The target is a cupin from unclassified Chloroflexota.

Target sequence: MSRPELEARLRSEGLDAGAWSNGPGDRYAAHLHGYDKVLVCTAGSIRFGLPEHGGSAVLAVGDRLDLPAGTTHDAVVGPAGVTCLEADLPAGRLAELCRRVAGEW

Starting minibinder sequence: DADLEFLKELAERYAAFAAERGLEAAGLGYARERAEMRRIGARFYLEMLERFRSPRQRRLIAQFAYNSFFSPV

Predicted starting complex, target first:
């Protein structure tokens, strides 16, 4: 799916997202937020480590991560960099931590 | 882990703080929502520094604020 199609899918849920990009191999130390996030990969890839959930979530193009407030996560940007769409929500709007594969959302 | 528990407390406090100040910005667009989050986040930061006085707590408050409002992840 193209970025405009992914933006439209998010907008149909009432989610107006912005985009950010990071370079190959960029790392973000483990942290958490007091708000909910929805993340959609539109180019490249990114791996989110989820230490409290015993695993990680890799987002390739079209994949989505629903990231509730208070969820500890780290990140490593993939070898081709990454571009993501992000929508931020008040805490409590997302039902659960959930990775959704392209085409399944 | 005492630091993690404090950071989770900060997240809960931020959620309540933002809600009290009408940050109900779901669907308003990323740029507008981020600008409001940064404005409310700055006030939250100052209030937490007044409430939590130890050097360790203050360092964690700064870390929380940076990661919440200025990091893309």
């Amino acid at each position: 799916m193209s970025r405009p199609e992914l933006e439209a899918r998010l907008r149909s849920e009432g989610l107006d997202a912005g985009a950010w990009s990071n370079g190959p191999g960029d790392r973000y130390a483990a942290h958490l937020h007091g708000y909910d996030k929805v993340l959609v990969c539109t180019a490249g890839s990114i791996r989110f480590g989820l230490p409290e959930h015993g695993g990680s979530a890799v987002l390739a193009v079209g994949d989505r991560l629903d990231l509730p407030a208070g969820t500890t996560h780290d990140a490593v940007v993939g070898p081709a960099g990454v571009t993501c769409l992000e929508a931020d929500l008040p805490a409590g709007r997302l039902a659960e931590l959930c990775r959704r594969v392209a085409g399944e959302w | 882990d005492a630091d993690l528990e404090f950071l989770k407390e900060l997240a809960e406090r931020y959620a309540a703080f933002a809600a009290e100040r009408g940050l109900e910005a779901a669907g308003l667009g990323y740029a507008r929502e981020r600008a409001e989050m940064r404005r409310i986040g700055a006030r939250f930061y100052l209030e937490m520094l007044e409430r939590f006085r130890s050097p360790r707590q203050r360092r964690l408050i700064a870390q929380f604020a940076y990661n919440s409002f200025f990091s893309p992840v």

All structures and binding effects described here come from computational prediction, not from laboratory measurement.

## Trial 1: E33L

E33L, in the binder's second helix, is expected to enhance affinity. The original glutamate only grazes target D88, whereas leucine rests against it. Removing a negative charge beside an aspartate plausibly relieves repulsion. Elsewhere, binder L23 gains contact with target P90, and binder Y30 adds a backbone hydrogen bond to its existing partner, target D16. The change enters the parent sequence, the best design so far, on which the next trial is built and judged.

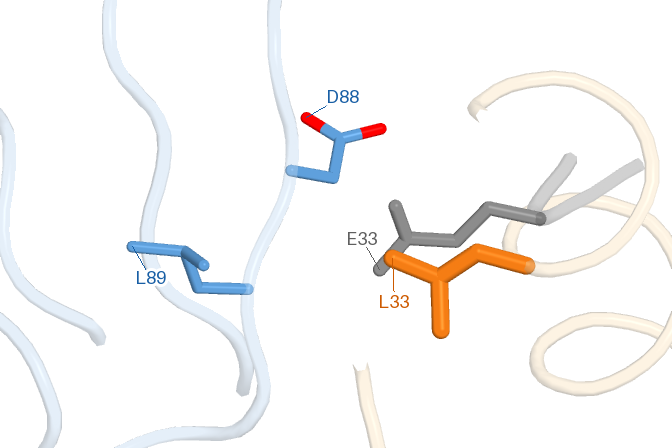
E33L beside target D88 and L89, with the old side chain in gray, the new one in orange and target residues in blue. These views use one predicted model apiece and draw its polar contacts as dashes; some don't hold up in repeat predictions, and the text doesn't count them.

## Trial 2: R43E

R43E, also in helix 2, is expected to leave affinity about the same. Neither side chain makes lasting contact with the target, which probably explains why even a charge reversal matters so little. The parent sequence keeps R43.

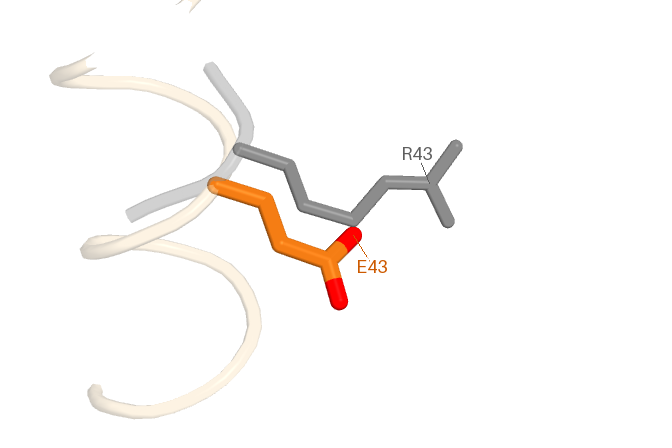
R43E, with no target residue near enough to draw.

## Trial 3: A65I

In helix 3, A65I is expected to enhance affinity. Neither alanine nor isoleucine steadily touches the target, and binder N67 loses a backbone hydrogen bond to target H33, so the contacts do not explain the gain. The larger hydrophobic side chain might support the binder's own fold, but that is conjecture. A65I is carried forward.

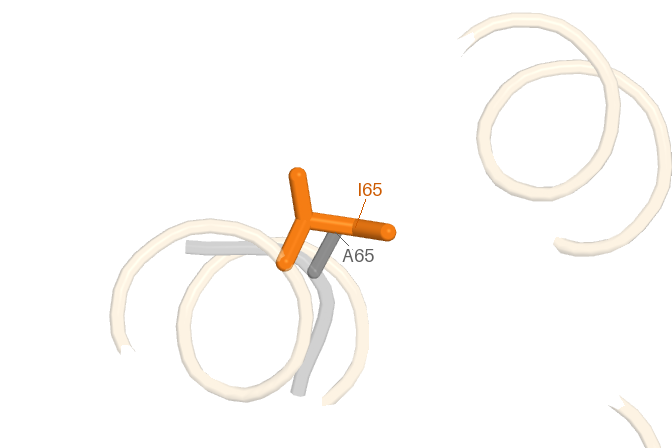
A65I, with no target residue in drawing range.

## Trial 4: A2P, E12R, A25S, N67T

This trial combines A2P and E12R in helix 1, A25S in the following loop and N67T in helix 3. Together they are expected to enhance affinity. Binder positions 2 and 12 have no stable target partner before or after. Position 25 shifts its contact from target P90 to L89, while threonine at 67 lies against target H31 just as asparagine does. The loop shift is the most visible difference, but no change is isolated, so none can take the credit. All four join the parent sequence.

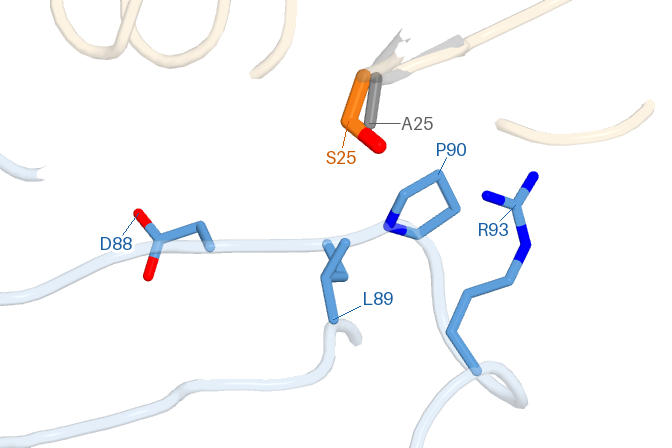
A25S with target D88, L89, P90 and R93.

## Trial 5: G29A

Little difference in affinity is expected from G29A, in the loop leading into helix 2. Glycine and alanine both just brush target D16, so the added methyl group seems to find little to do. Binder Y30 picks up a contact with target A87 without evident benefit. The parent sequence retains glycine.

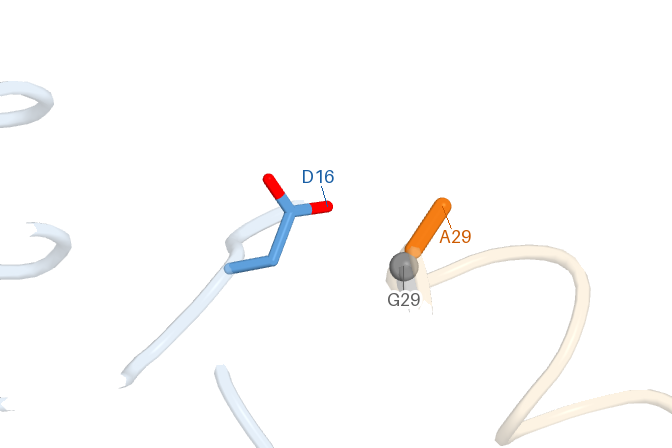
G29A next to target D16.

## Trial 6: Y14F, A15I, G29N, R34Y

Y14F and A15I in helix 1, G29N in the loop and R34Y in helix 2 are together expected to reduce affinity sharply. Phenylalanine at 14 preserves the contact with target G34, isoleucine at 15 sits more fully against target G34 and A91, and asparagine at 29 gives up a faint contact with target D16.

The largest chemical loss is at binder R34, which hydrogen-bonds to target Y35 and forms salt bridges with target E86 and D88. Uncharged tyrosine cannot make those bridges and merely skims D88. Binder E24 also loses its salt bridge to target R93, and binder Y30 loses its hydrogen bonds to target D16 and E86, though it now leans on D16. R34Y is the likeliest cause, but it is not tested alone. The set is discarded.

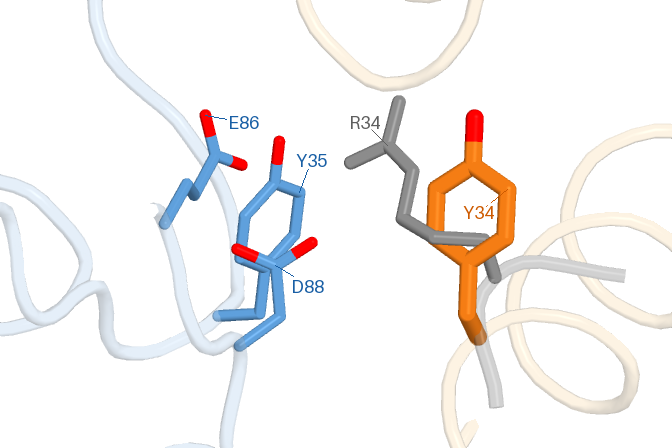
R34Y with target Y35, E86 and D88.

## Trial 7: L7Q

With L7Q in helix 1, affinity is expected to hold roughly steady. Leucine makes a hydrophobic contact with target L32, which the polar glutamine hardly reaches. That contact apparently contributes little: a residue can sit at an interface without being essential to it. The parent sequence keeps L7.

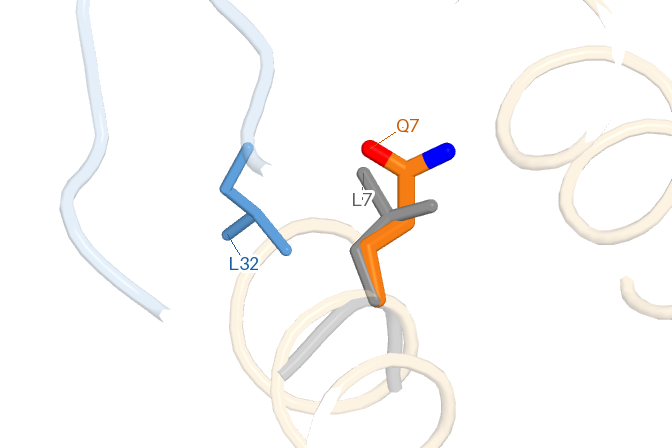
L7Q beside target L32.

## Trial 8: F64N

F64N, in helix 3, is expected to reduce affinity greatly. The phenylalanine ring lies against L32 and H33 in a target loop. Asparagine instead contacts target H31 and hydrogen-bonds to the backbone of L32.

Helix 1 is affected too. Binder L7 and K8 both lose target L32, and K8 trades its salt bridge with target E52 for simple contact. New contacts from binder A11 to target G70 and from binder Y14 to target H33 do not compensate. A small polar group probably cannot replace the broad ring, which may also help seat the neighboring helix. F64 stays.

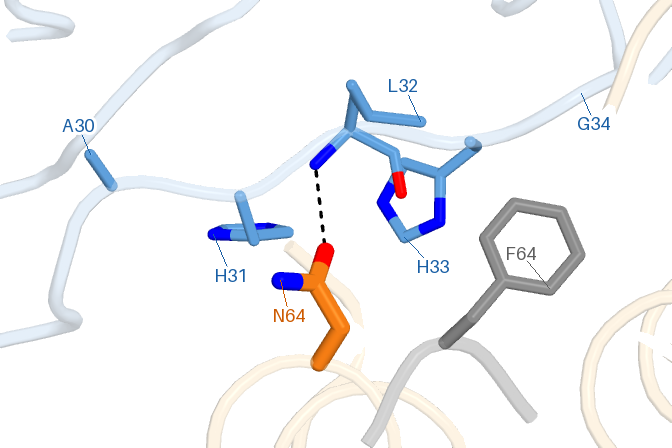
F64N with target A30, H31, L32, H33 and G34.

## Trial 9: A11K

A large reduction in affinity is expected from A11K, in helix 1. Alanine lightly touches target L32, H33, G34 and G70. With lysine, the binder cannot be placed reliably on the target, so there are no new contacts to interpret. Light contact with several neighbors suggests a tight space where a methyl group fits and a long, charged chain does not. The change is dropped.

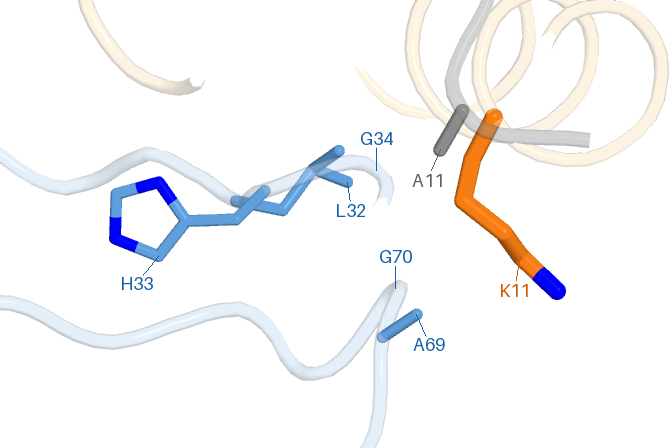
A11K among target L32, H33, G34, A69 and G70.

## Trial 10: V73Y

V73Y, at the binder's C-terminus, is expected to have little net effect on affinity. Valine nestles among target W20, Y28, H31, F48 and A75, while its backbone hydrogen-bonds to target H31, H33, K37 and H73. Tyrosine keeps Y28 and F48, reaches target L39, I46 and C84, and both touches and hydrogen-bonds to target N22.

In exchange, it gives up packing with target W20, H31 and A75 and the bond to K37. Binder Y30 gains a hydrogen bond to target W20 but loses one to D16, and binder R34 comes near the similarly charged target K37. Gains and losses seem to cancel, and the parent sequence keeps valine.

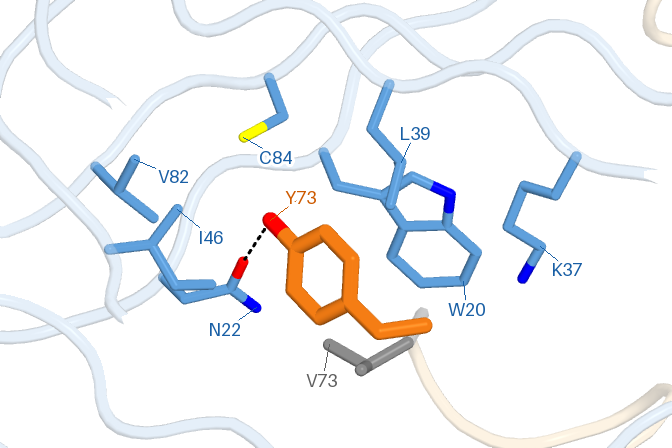
V73Y with target W20, N22, K37, L39, I46, V82 and C84.

## Trial 11: Y30H

At the start of helix 2, Y30H is expected to leave affinity essentially unchanged. Both rings lie against target A17, G18 and E86. Histidine lacks tyrosine's backbone hydrogen bond to target D16, and its bond to E86 goes to that residue's backbone. The shared ring contact may matter more than the exact hydrogen bonds. Y30 is retained.

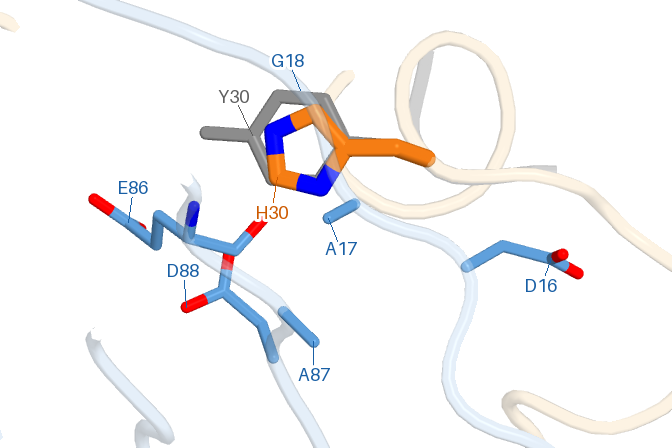
Y30H with target D16, A17, G18, E86, A87 and D88.

## Trial 12: L7A

No appreciable shift in affinity is expected from L7A, in helix 1. Alanine still contacts target L32, although binder F64 no longer does. Taken with L7Q, this suggests that position 7 does not need a large hydrophobic side chain. The parent sequence is unchanged.

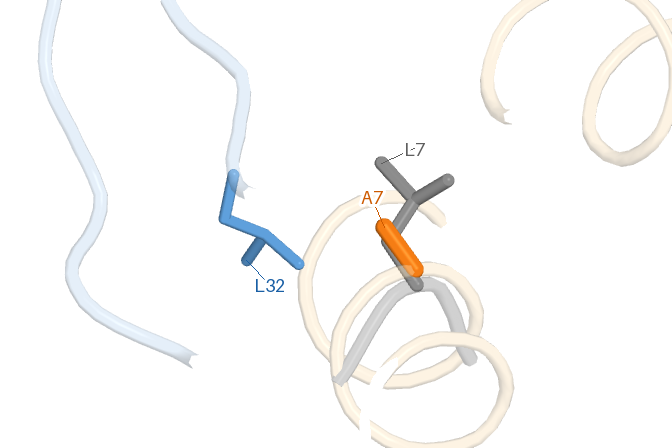
L7A beside target L32.

## Trial 13: E24M

E24M, in the loop between helices 1 and 2, is expected to reduce affinity. Glutamate forms a salt bridge with target R93, whereas methionine finds no steady partner. Methionine is also long and flexible, so the missing negative charge is the likely reason. E24 stays.

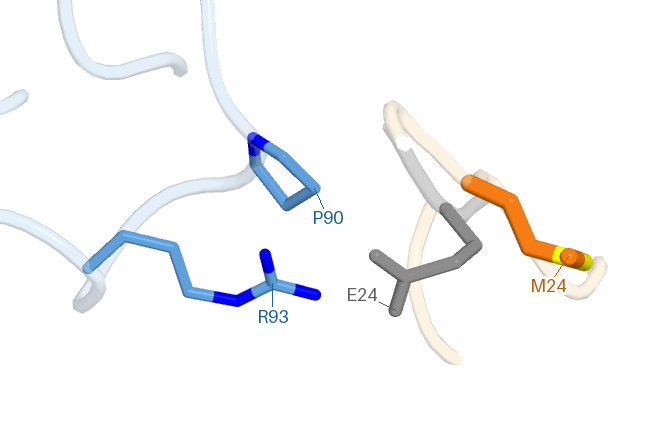
E24M with target P90 and R93.

## Trial 14: L4F, K8R, G29F, T67A

Combining L4F and K8R in helix 1 with G29F in the loop and T67A in helix 3 is expected to reduce affinity. Leucine at 4 only skims target L32, E52 and T72, while phenylalanine settles against target A30, H31 and T72. Arginine at 8 preserves lysine's contact with target L32 and salt bridge with E52. Position 29 still grazes target D16, and position 67 still meets target H31.

Binder Y30 and F64 even add contacts with target D16 and G34, respectively. These contacts do not explain the decline, and no single change can be blamed. None is kept.

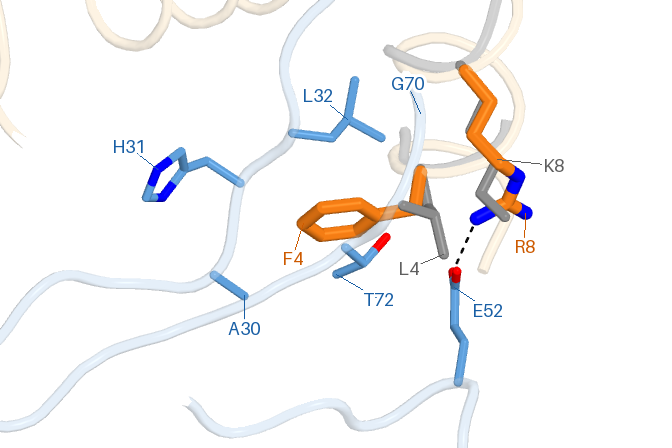
K8R and L4F with target A30, H31, L32, E52, G70 and T72.

## Trial 15: L4F, A11R, E24H, L33M

L4F and A11R in helix 1, E24H in the loop and L33M in helix 2 are jointly expected to reduce affinity steeply. Phenylalanine at 4 again meets target A30, H31 and T72. Arginine at 11 presses against target L32, G34, A69 and G70, and methionine at 33 extends beyond target D88 to L89 and P90. Histidine at 24 replaces the salt bridge to target R93 with a backbone hydrogen bond.

Meanwhile, binder L7 loses target L32, binder F64 loses target H33, and binder Y30 loses its hydrogen bond to target E86. Crowding at 11 and the lost charge at 24 would fit the earlier single changes, though their shares cannot be separated. The parent sequence stands.

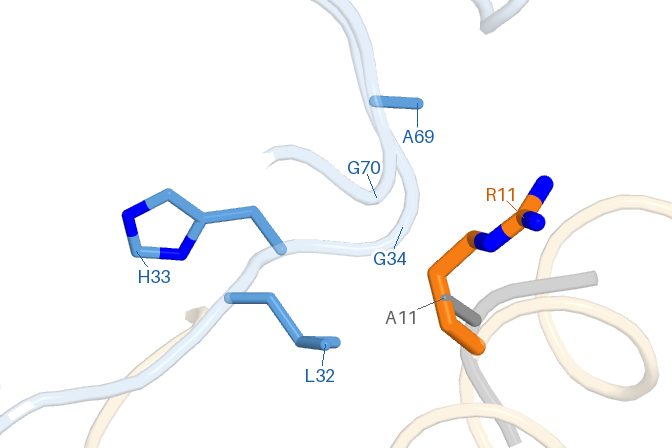
A11R among target L32, H33, G34, A69 and G70.

## Trial 16: A11D

A11D, in helix 1, is expected to reduce affinity severely. Alanine sits lightly against target L32, H33, G34 and G70, but aspartate leaves the binder without a dependable modelled position. Since both positive and negative residues fare badly, the sign of the charge is unlikely to be the issue. Extra bulk, the cost of burying a charge, or both could be responsible. A11 is retained.

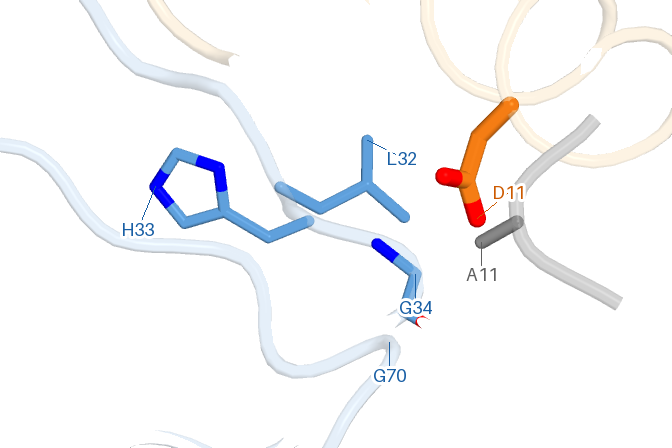
A11D with target L32, H33, G34 and G70.

## Trial 17: E24I

The loop change E24I is expected to reduce affinity. The salt bridge to target R93 gives way to a glancing contact with target P90, and binder Y30 loses its backbone hydrogen bond to target D16. As with methionine, a hydrophobic side chain seems a poor substitute for the charge pair. The parent sequence keeps glutamate.

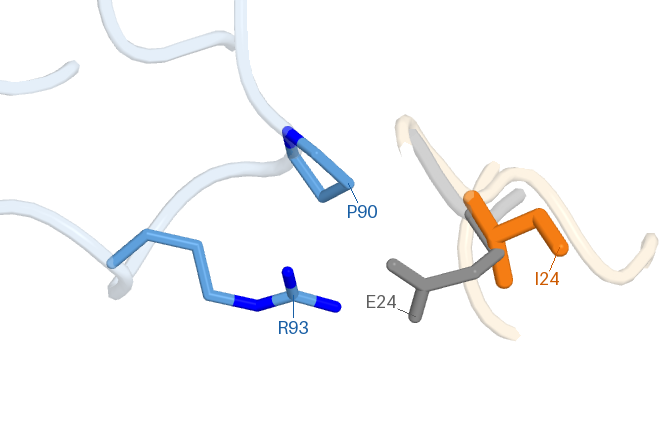
E24I with target P90 and R93.

## Trial 18: R12E, A16E, A26S, T67N

R12E and A16E in helix 1, A26S in the loop and T67N in helix 3 are together expected to reduce affinity. Positions 12, 16 and 26 have no lasting target contact either way, and position 67 stays against target H31. Binder K8 gains a hydrogen bond to the backbone of target G70 but loses target L32, and binder Y30 loses its backbone bond to target D16.

R12E and T67N undo part of trial 4, which hints that R12 or T67 is useful, but the accompanying changes prevent a firm conclusion. The set is not adopted.

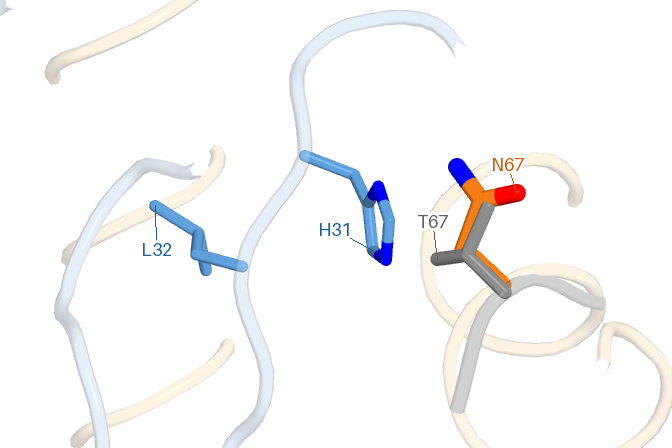
T67N beside target H31 and L32.

## The resulting design

The best design overall is the parent sequence established in trial 4, carrying A2P, E12R, A25S, E33L, A65I and N67T. Together these changes are expected to enhance affinity greatly over the starting design, and the interface is predicted with confidence.

Final sequence: DPDLEFLKELARRYAAFAAERGLESAGLGYARLRAEMRRIGARFYLEMLERFRSPRQRRLIAQFIYTSFFSPV

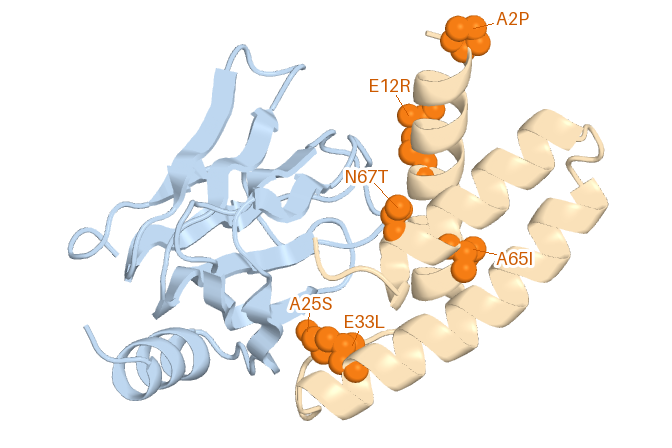
The whole final complex, with the target in pale blue, the binder in pale orange and side chains that differ from the start as orange spheres.

## What this target wants from a binder

Along the target loop from H31 to Y35, the predictions favor a large hydrophobic ring at binder position 64 and a small, uncharged residue at 11. Single changes give the strongest evidence at these positions. Binder K8, Y14, M37, T67, S68 and F69 also line this loop, with K8 pairing with target E52, although their individual contributions are not established.

Along target E86 to R93, the predictions favor complementary charges. Glutamate at binder 24 pairs with R93, and leucine is preferred to glutamate at binder 33, beside D88. Arginine at binder 34 bridges E86 and D88 and appears important, though the evidence comes from a combined trial.

Binder residue 73 occupies the pocket around target W20, Y28 and F48 and hydrogen-bonds through its backbone, with valine and tyrosine faring similarly. Binder position 30 accepts tyrosine or histidine, and position 7 tolerates smaller or polar residues. Isoleucine is favored over alanine at binder 65 despite having no steady target contact.

The predictions argue against bulky or charged residues at binder 11, a small polar residue at 64, hydrophobic replacements at 24 and, more tentatively, losing the positive charge at 34. They favor preserving close fit and charge pairing over simply adding contacts.